Scientist: The surface this nanobody covers is mostly helical, with adjoining loops and a strand, on a VapC family toxin from Saprospirales. Both chains are numbered sequentially, without antibody numbering.

The target: MNGKFLLDTNAVIGLLGGDAGLVQLLQSAVWVGVPVIVELEFLSFPNLSSSDEVLFAQFKNRVEIISLDAADTALLQQIIQLRRGFNLKLPDTIIAATALQRQAALLSNDAVFRRISSLSLQTF

The starting binder: QVQLQESGGGLVQPGGSLRLSCAASGDTSNIFLNGWYRQSPGKQRELVATINNAGRTNHVYSVKGRFTISRENAKNAWYLQMNSLKPEDTGVYYCHAFEIGKPASWGQGTQVTVSS

Here is the predicted structure of the unmutated complex.
């Protein structure tokens, strides 16, 4: 794990809203990643204000946004295998596979991720 | 580095009010979440309230309706308006600035004492 964290959408919302546990945890982070599907989900919320968009842009400058690249065949295969093996929705498989690829702990309260024994999962 | 300076603490009777101020100096360009914590005698430091650069606030249950966090982005300052103070609000209040991957910036603390 080594202070590497990948955030799901609720973790991003929680951090930007001042969740004390996330704030304390991420002060010690050496790397923070956000899958691009999480950025898309956050920025597509129907009640998102222009101030929220500016805040996300500030946050985005401090983290790595991780694309899903068609040329990354190892990642794509892992997504396929996770979806088949654990009966996960496609967005969840992309998030989990990205955390595994980056050897990062996934910050999520979603119980579905407990199905993946190889995944480092940290609730908050 | 960000340096934080609190002011506005003091001694007040139950039901009274105080306004705490935090002024930030140094490089604030990576600060998007600010707050106030407090440490009561014999207890660990605990969150009181946060405010982000979009103006969204979060207050812990014990202070909701009595305390209000606010900020002035142009001055790099944020405030805690404390109304209807109770003896259990007594403690040292610290302003706080969060930055990913760095130790939090803390002020030195300002004492708030609520007693008859």
């Amino acid at each position: 794990m080594n202070g590497k964290f990948l955030l799901d959408t609720n973790a991003v919302i929680g951090l930007l809203g001042g969740d004390a546990g996330l704030v304390q945890l991420l002060q010690s982070a050496v790397w923070v990643g956000v899958p691009v599907i999480v950025e898309l989900e956050f920025l597509s919320f129907p009640n998102l204000s222009s101030s929220d968009e500016v805040l996300f842009a500030q946050f985005k400058n401090r983290v790595e946004i991780i694309s899903l690249d068609a040329a990354d065949t190892a990642l794509l295969q892992q997504i396929i295998q996770l979806r088949r093996g654990f009966n996960l929705k496609l967005p969840d498989t992309i998030i989990a596979a990205t955390a595994l690829q980056r050897q990062a702990a996934l910050l999520s309260n979603d119980a579905v991720f407990r199905r993946i024994s190889s995944l480092s999962l940290q609730t908050f | 580095q960000v340096q934080l300076q609190e002011s506005g603490g003091g001694l007040v009777q139950p039901g009274g009010s105080l306004r705490l101020s935090c002024a930030a100096s140094g490089d604030t360009s990576n600060i998007f979440l600010n707050g106030w914590y407090r440490q009561s005698p014999g207890k660990q430091r605990e969150l009181v309230a946060t405010i982000n650069n979009a103006g969204r606030t979060n207050h812990v249950y014990s202070v909701k309706g009595r305390f209000t966090i606010s900020r002035e982005n142009a001055k790099n300052a944020w405030y805690l308006q404390m109304n209807s103070l109770k003896p259990e609000d007594t403690g040292v209040y610290y302003c706080h600035a969060f930055e990913i991957g760095k130790p939090a910036s803390w002020g030195q603390g300002t004492q708030v004492t609520v007693s008859s």

Colleague: The structures and binding outcomes here are all computer predictions, not measurements.

Scientist: The first round puts tyrosine in place of Phe98 and leucine in place of Gly101, both in the binder's CDR3. Phe98 contacts target Leu15, Val23, Leu26 and Gln27; Gly101 makes a backbone hydrogen bond with target Leu26. Does predicted affinity improve?

Colleague: No, it drops. Leu101 reaches target Ala29 through Val32, but that hydrogen bond goes, and Tyr98 loses both leucines. Its hydroxyl may suit those greasy neighbours poorly.

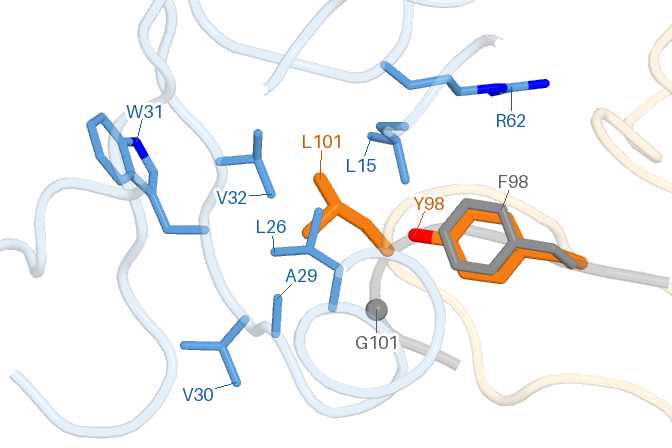
Tyrosine in place of Phe98 and leucine in place of Gly101 near target Leu15, Leu26 and Val32, with old side chains gray, new ones orange and target residues blue. Only one of the repeated predictions is pictured each time, with dashes for its possible hydrogen bonds; only those that persist from model to model count as bonds in the text.

Scientist: Next, arginine in place of CDR2's Thr50, which hydrogen-bonds to the target's Gly17 backbone, and glutamine in place of Glu99, which grazes target Gln27 and Arg62. Briefly, the effect on predicted binding?

Colleague: Severely impaired, with no reliable pose. Arginine may be too long to sit against that target loop.

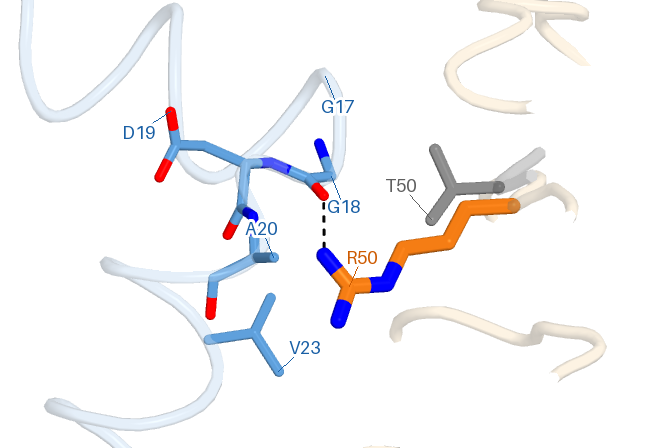
Arginine in place of Thr50, near target Gly17 and Gly18.

Scientist: Take arginine in place of CDR1's Asn30, which rests against target Arg62, and valine in place of Gly101, target Leu26's backbone partner. Does this variant enhance predicted binding?

Colleague: Yes, and it becomes the working design. Arg30's backbone hydrogen-bonds to Arg62, Val101 meets target Val30 and Val32, and framework Tyr37 bonds to target Gln27. Covering those hydrophobic valines plausibly helps, though either edit could be responsible.

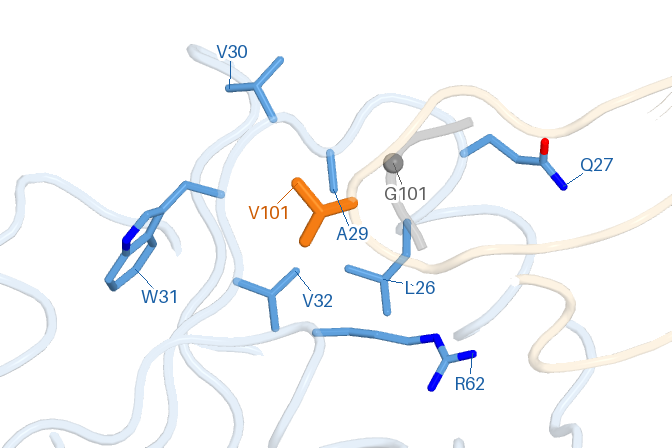
Valine in place of Gly101, near target Val30 and Val32.

Scientist: Now asparagine in place of Arg30, that new partner of target Arg62, and isoleucine in place of Leu33, which lies against target Gly18. Is predicted binding diminished?

Colleague: Yes, diminished. Both new residues only brush the target, and binder Phe32 loses Arg62, suggesting a looser CDR1.

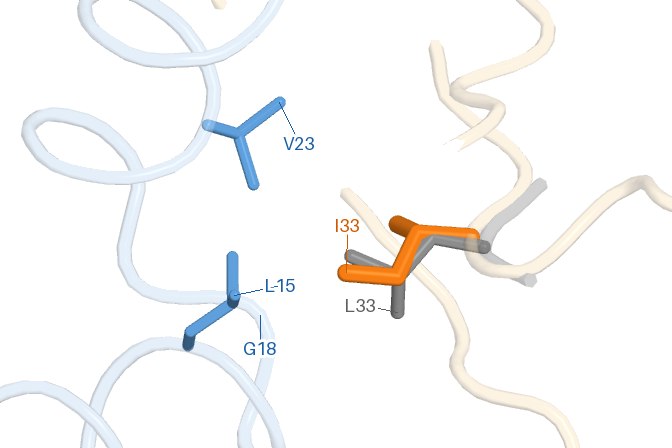
Isoleucine in place of Leu33, near target Leu15, Gly18 and Val23.

Scientist: Consider aspartate in place of Thr50, now bonded to the target's Gly18 backbone, and arginine in place of CDR3's His96, bonded to target Gln27. Does modelled affinity improve?

Colleague: No, it drops sharply, and no convincing complex forms. Burying charges where neutral groups made hydrogen bonds is probably costly.

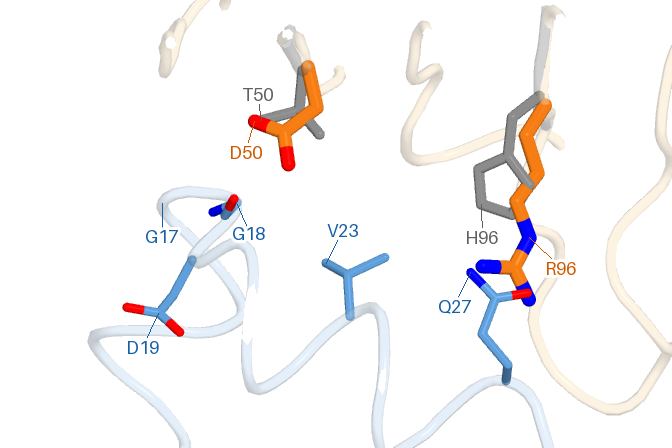
Aspartate in place of Thr50 and arginine in place of His96, overlaid on the earlier pose near target Gly18 and Gln27.

Scientist: Binder Phe32 contacts target Leu16, Gln58, Phe59 and Arg62, and CDR2's Asn58 touches target Gly18. What do methionine in place of Phe32 and tyrosine in place of Asn58 do to predicted binding?

Colleague: They impair it. Tyr58 keeps Gly18, but Met32 loses Leu16 and binder Thr50 loses its hydrogen bond. Either loss might matter.

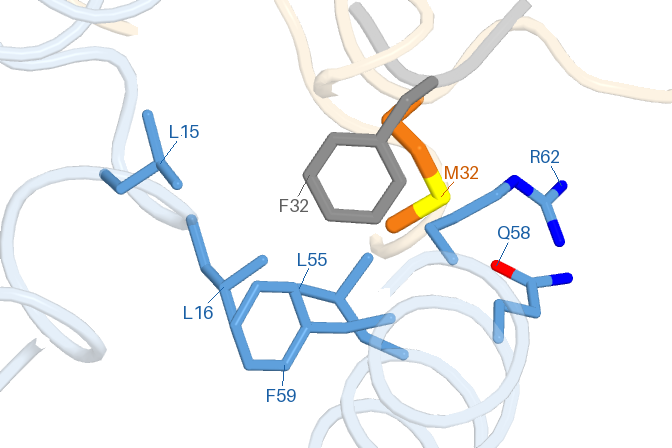
Methionine in place of Phe32, near target Leu16, Phe59 and Arg62.

Scientist: Then threonine in place of that same Phe32, with aspartate in place of CDR2's Asn52, which bonds to the target's Leu16 backbone and touches its Leu55. Is predicted binding enhanced?

Colleague: No, greatly reduced, with no dependable pose. Threonine probably underfills the site, and aspartate cannot donate a hydrogen bond as asparagine does.

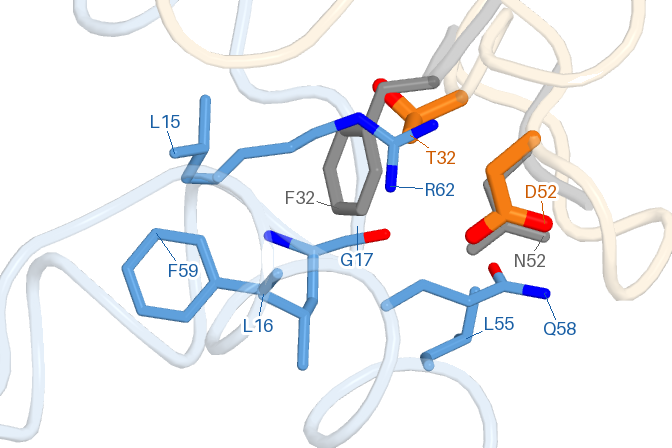
Threonine in place of Phe32 and aspartate in place of Asn52, overlaid on the earlier pose near target Leu16 and Leu55.

Scientist: What about leucine in place of Phe32, beside target Leu16 and Phe59, and isoleucine in place of Val101, on target Val30 and Val32? Is predicted binding diminished?

Colleague: No, it is about level, and the working design stays. Leu32 loses Leu16 but keeps its other partners; Ile101 trades Val30 for target Trp31. Similar hydrophobic shapes seem acceptable.

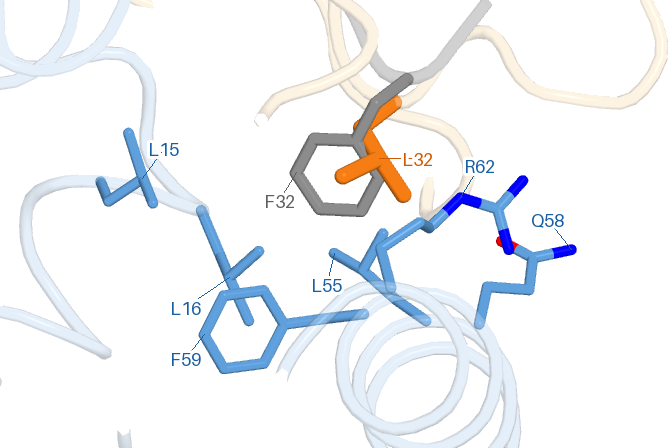
Leucine in place of Phe32, near target Leu16, Gln58 and Phe59.

Scientist: Next, tyrosine in place of CDR2's Ala54, against target Leu55, and phenylalanine in place of CDR3's Ile100, against target Val32, Phe59 and Arg62. Does predicted affinity improve?

Colleague: No, it falls steeply. Tyr54 gains contacts, but Phe100 exchanges Val32 for target Leu15, while binder Phe98 loses Leu15 and Val23. The neighbouring rings may compete for space.

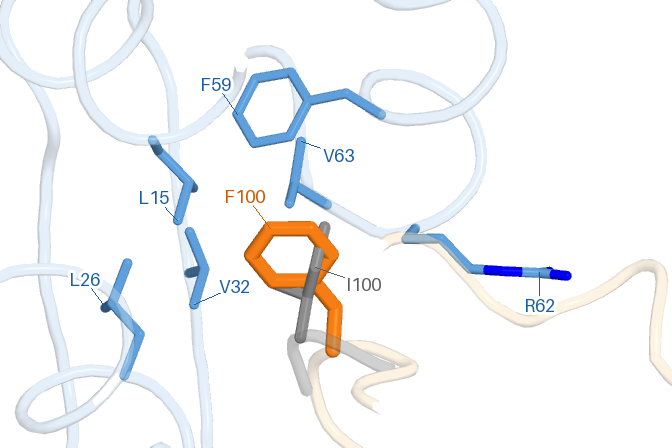
Phenylalanine in place of Ile100, near target Leu15, Val32 and Phe59.

Scientist: Now tyrosine in place of Phe98, on target Leu15, Val23 and Leu26, and tryptophan in place of Val101, on target Val30 and Val32. Briefly, predicted binding?

Colleague: Badly impaired; the binder finds no trustworthy placement. Tryptophan may be too bulky against that strand, though tyrosine could share the blame.

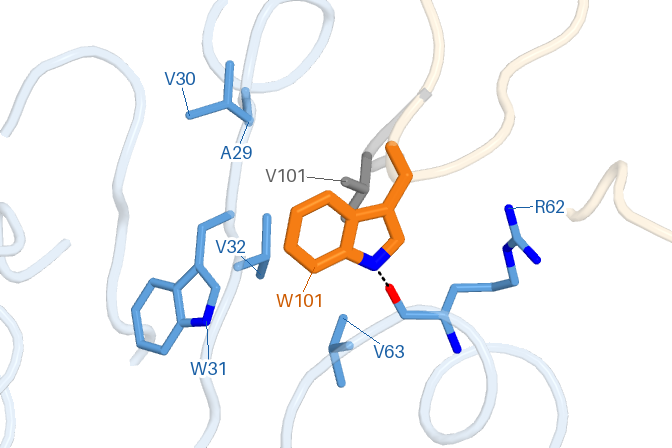
Tryptophan in place of Val101, near target Val30, Trp31 and Val32.

Scientist: Take serine in place of Ala54, beside target Leu55, and glycine in place of Ile100, beside target Val32 and Phe59. Does the variant enhance predicted binding?

Colleague: No, it reduces it greatly, leaving the pose uncertain. Glycine presumably leaves a hydrophobic gap and slackens CDR3.

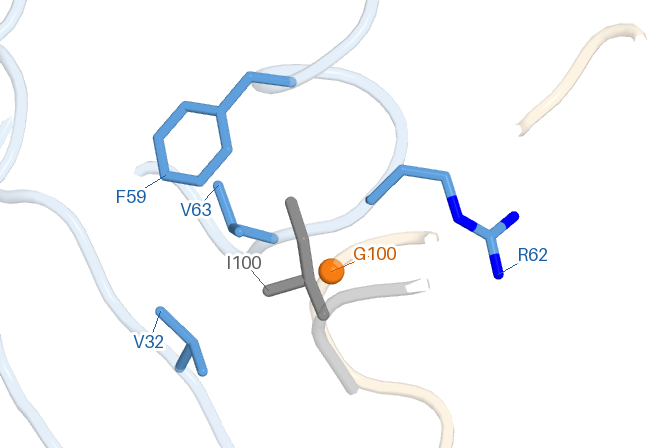
Glycine in place of Ile100, near target Val32, Phe59 and Arg62.

Scientist: Again leucine in place of Phe32, by target Leu16 and Phe59, now with serine in place of CDR2's Asn53, which hydrogen-bonds to target Gln58. Is modelled binding diminished?

Colleague: No, essentially undiminished, and neither edit is kept. Ser53 preserves the bond, and Leu32 still contacts Gln58 and Phe59, which apparently suffices despite hydrogen bonds lost elsewhere.

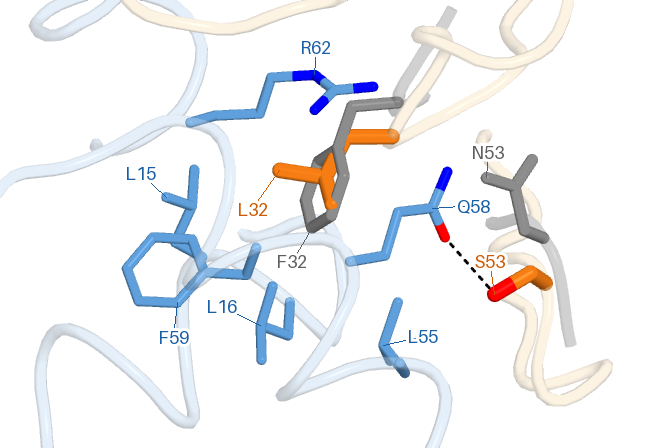
Leucine in place of Phe32 and serine in place of Asn53, near target Gln58 and Phe59.

Scientist: Consider glutamine in place of Arg30, backbone-bonded to target Arg62, and proline in place of Val101, on target Val30 and Val32. Does predicted affinity improve?

Colleague: No, it drops heavily. Gln30 bonds to Arg62, but Pro101 loses Val32, and binder Phe32 leaves target Gln58, Phe59 and Arg62. Proline may distort CDR3, or glutamine may shift CDR1.

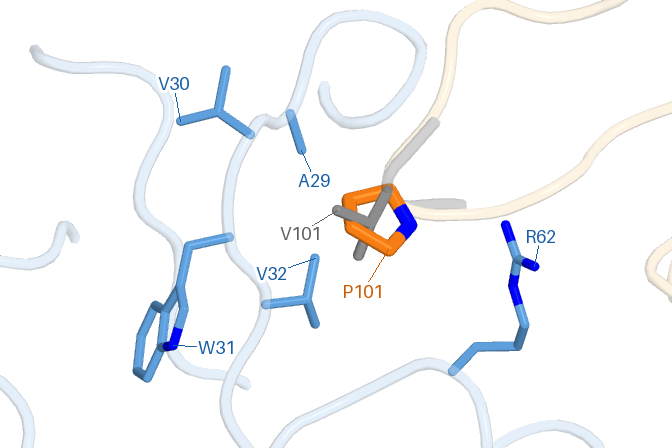
Proline in place of Val101, near target Val30 and Val32.

Scientist: Binder Phe32 and Ile100 both touch target Phe59 and Arg62. With tyrosine in place of Phe32 and valine in place of Ile100, what happens to predicted binding?

Colleague: It is strongly impaired. Val100 keeps its partners, while Tyr32 trades target Gln58 and Arg62 for Leu55, and binder Phe98 loses target Leu15. The hydroxyl or the smaller valine may spoil a close fit.

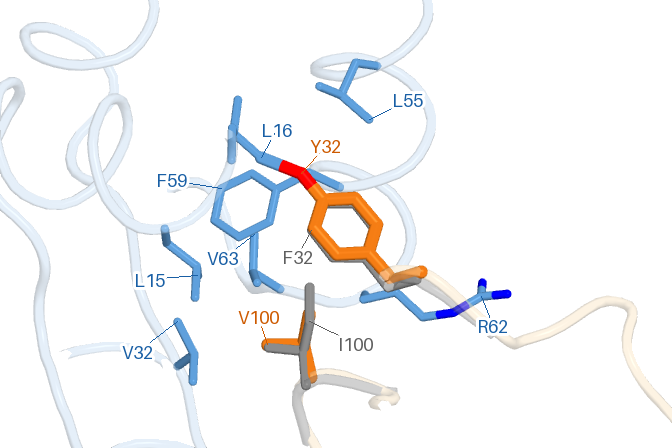
Tyrosine in place of Phe32 and valine in place of Ile100, near target Leu16, Val32 and Phe59.

Scientist: Next, serine in place of Asn58, on target Gly18, and tyrosine in place of Phe98, on target Leu15, Val23 and Leu26. Is predicted binding enhanced?

Colleague: No, reduced. Ser58 only skims the target loop, and Tyr98 retains just Leu26. Every Tyr98 variant so far fares worse, suggesting this patch dislikes the hydroxyl.

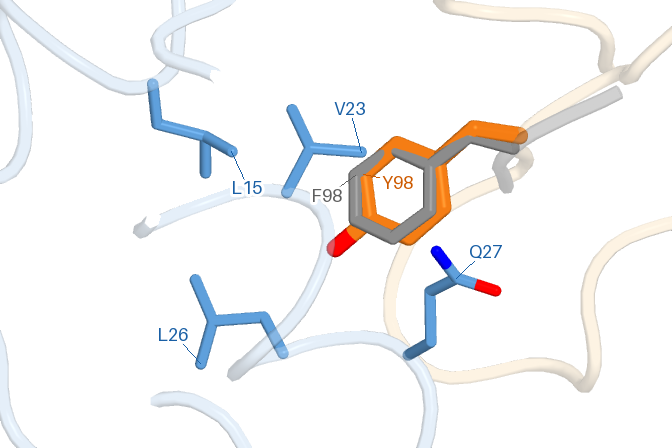
Tyrosine in place of Phe98, near target Leu15, Val23 and Leu26.

Scientist: In CDR3, take tyrosine in place of Glu99 and proline in place of Ala104. The old residues just graze target Arg62 and Gln27, respectively. Is predicted binding diminished?

Colleague: No, it is enhanced, and both edits join the working design. Pro104 and binder Phe98 settle against Gln27, while framework Tyr37 and Leu47 gain target Gln24 and Val23. Tyr99 remains peripheral. Proline may steady the loop, but its contribution isn't isolated.

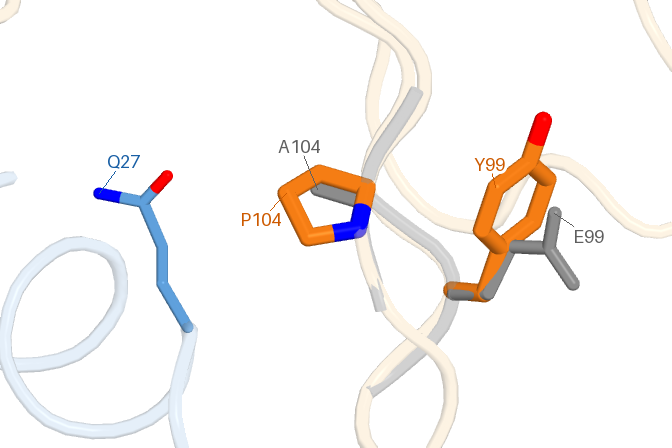
Proline in place of Ala104 and tyrosine in place of Glu99, with target Gln27.

Scientist: Now isoleucine in place of Leu33, on target Gly18, and serine in place of CDR2's Arg56, salt-bridged to target Asp52. Does predicted affinity improve?

Colleague: No, it is steady, so the working design stands. Ile33 shifts to target Leu15, and Ser56 makes no lasting contact. The salt bridge seems dispensable, and the earlier decline with Ile33 may owe more to losing Arg30.

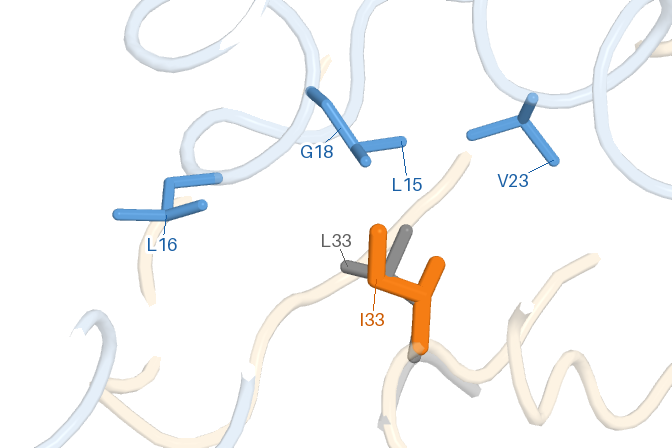
Isoleucine in place of Leu33, near target Leu15 and Gly18.

Scientist: Then serine in place of Arg30, backbone-bonded to target Arg62, and aspartate in place of Tyr99, which brushes it. Briefly, predicted binding?

Colleague: Much impaired. Asp99 gains a salt bridge to Arg62, but Ser30 hardly reaches it, binder Phe32 leaves it, and binder Tyr37 loses target Gln24 and Gln27. The charge pair apparently cannot compensate.

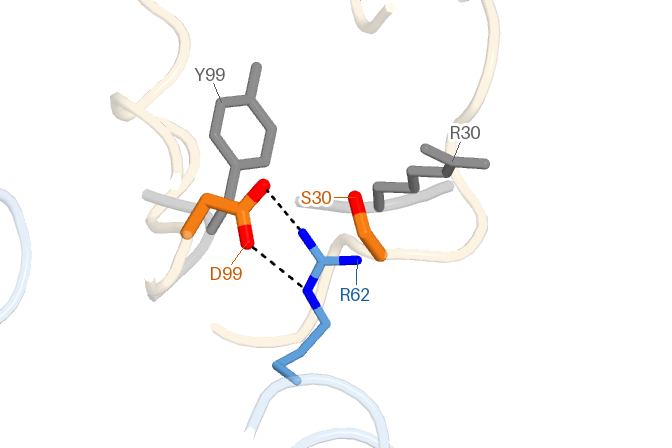
Aspartate in place of Tyr99 and serine in place of Arg30, with target Arg62.

Scientist: Take aspartate in place of Asn53, bonded to target Gln58, and methionine in place of Phe98, on target Leu15, Val23, Leu26 and Gln27. Does this enhance predicted binding?

Colleague: No, it reduces it. Asp53 keeps the bond, but Met98 loses Gln27 and framework contacts thin out. A flexible chain may support this region less well than a ring.

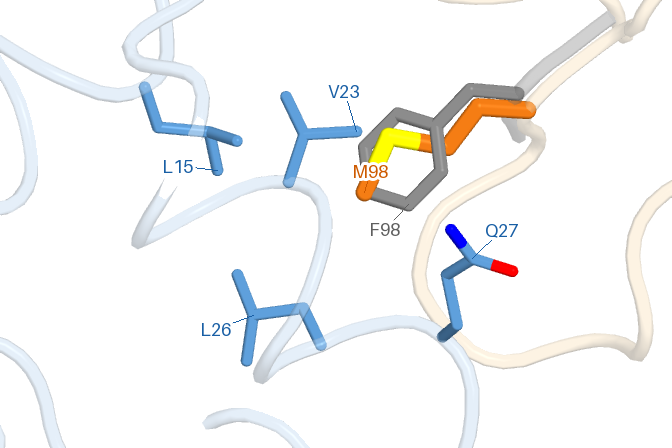
Methionine in place of Phe98, near target Leu15, Val23, Leu26 and Gln27.

Scientist: Which design is best overall?

Colleague: The one carrying Arg30, Tyr99, Val101 and Pro104, predicted to bind far better than the start, with a confidently modelled interface: QVQLQESGGGLVQPGGSLRLSCAASGDTSRIFLNGWYRQSPGKQRELVATINNAGRTNHVYSVKGRFTISRENAKNAWYLQMNSLKPEDTGVYYCHAFYIVKPPSWGQGTQVTVSS

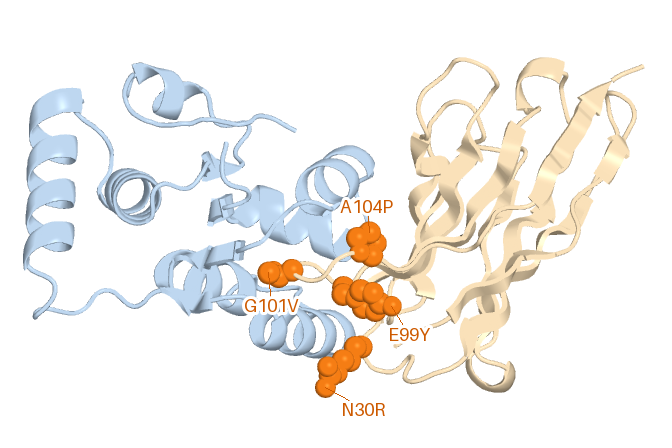
The final complex, target pale blue and binder pale orange, with side chains that differ from the start as orange spheres.

Scientist: What does this target want from a binder?

Colleague: The predictions favor well-fitted hydrophobic side chains: Phe98 against target Leu15, Val23 and Leu26; Ile100 against target Val32 and Phe59; valine or isoleucine at 101 along the strand; and phenylalanine or leucine at 32 beside target Phe59. Around these, they favor Arg30 by target Arg62, neutral hydrogen bonders at binder positions 50, 52, 53 and 96, small Ala54, and Pro104 by target Gln27, accompanied by Tyr99.

Because edits come in pairs, individual blame is inferred. Still, the predictions argue against hydroxyls at binder positions 32 and 98, charges at 50, 52 and 96, resizing Ile100, tryptophan or proline at 101, and trading close packing for a salt bridge.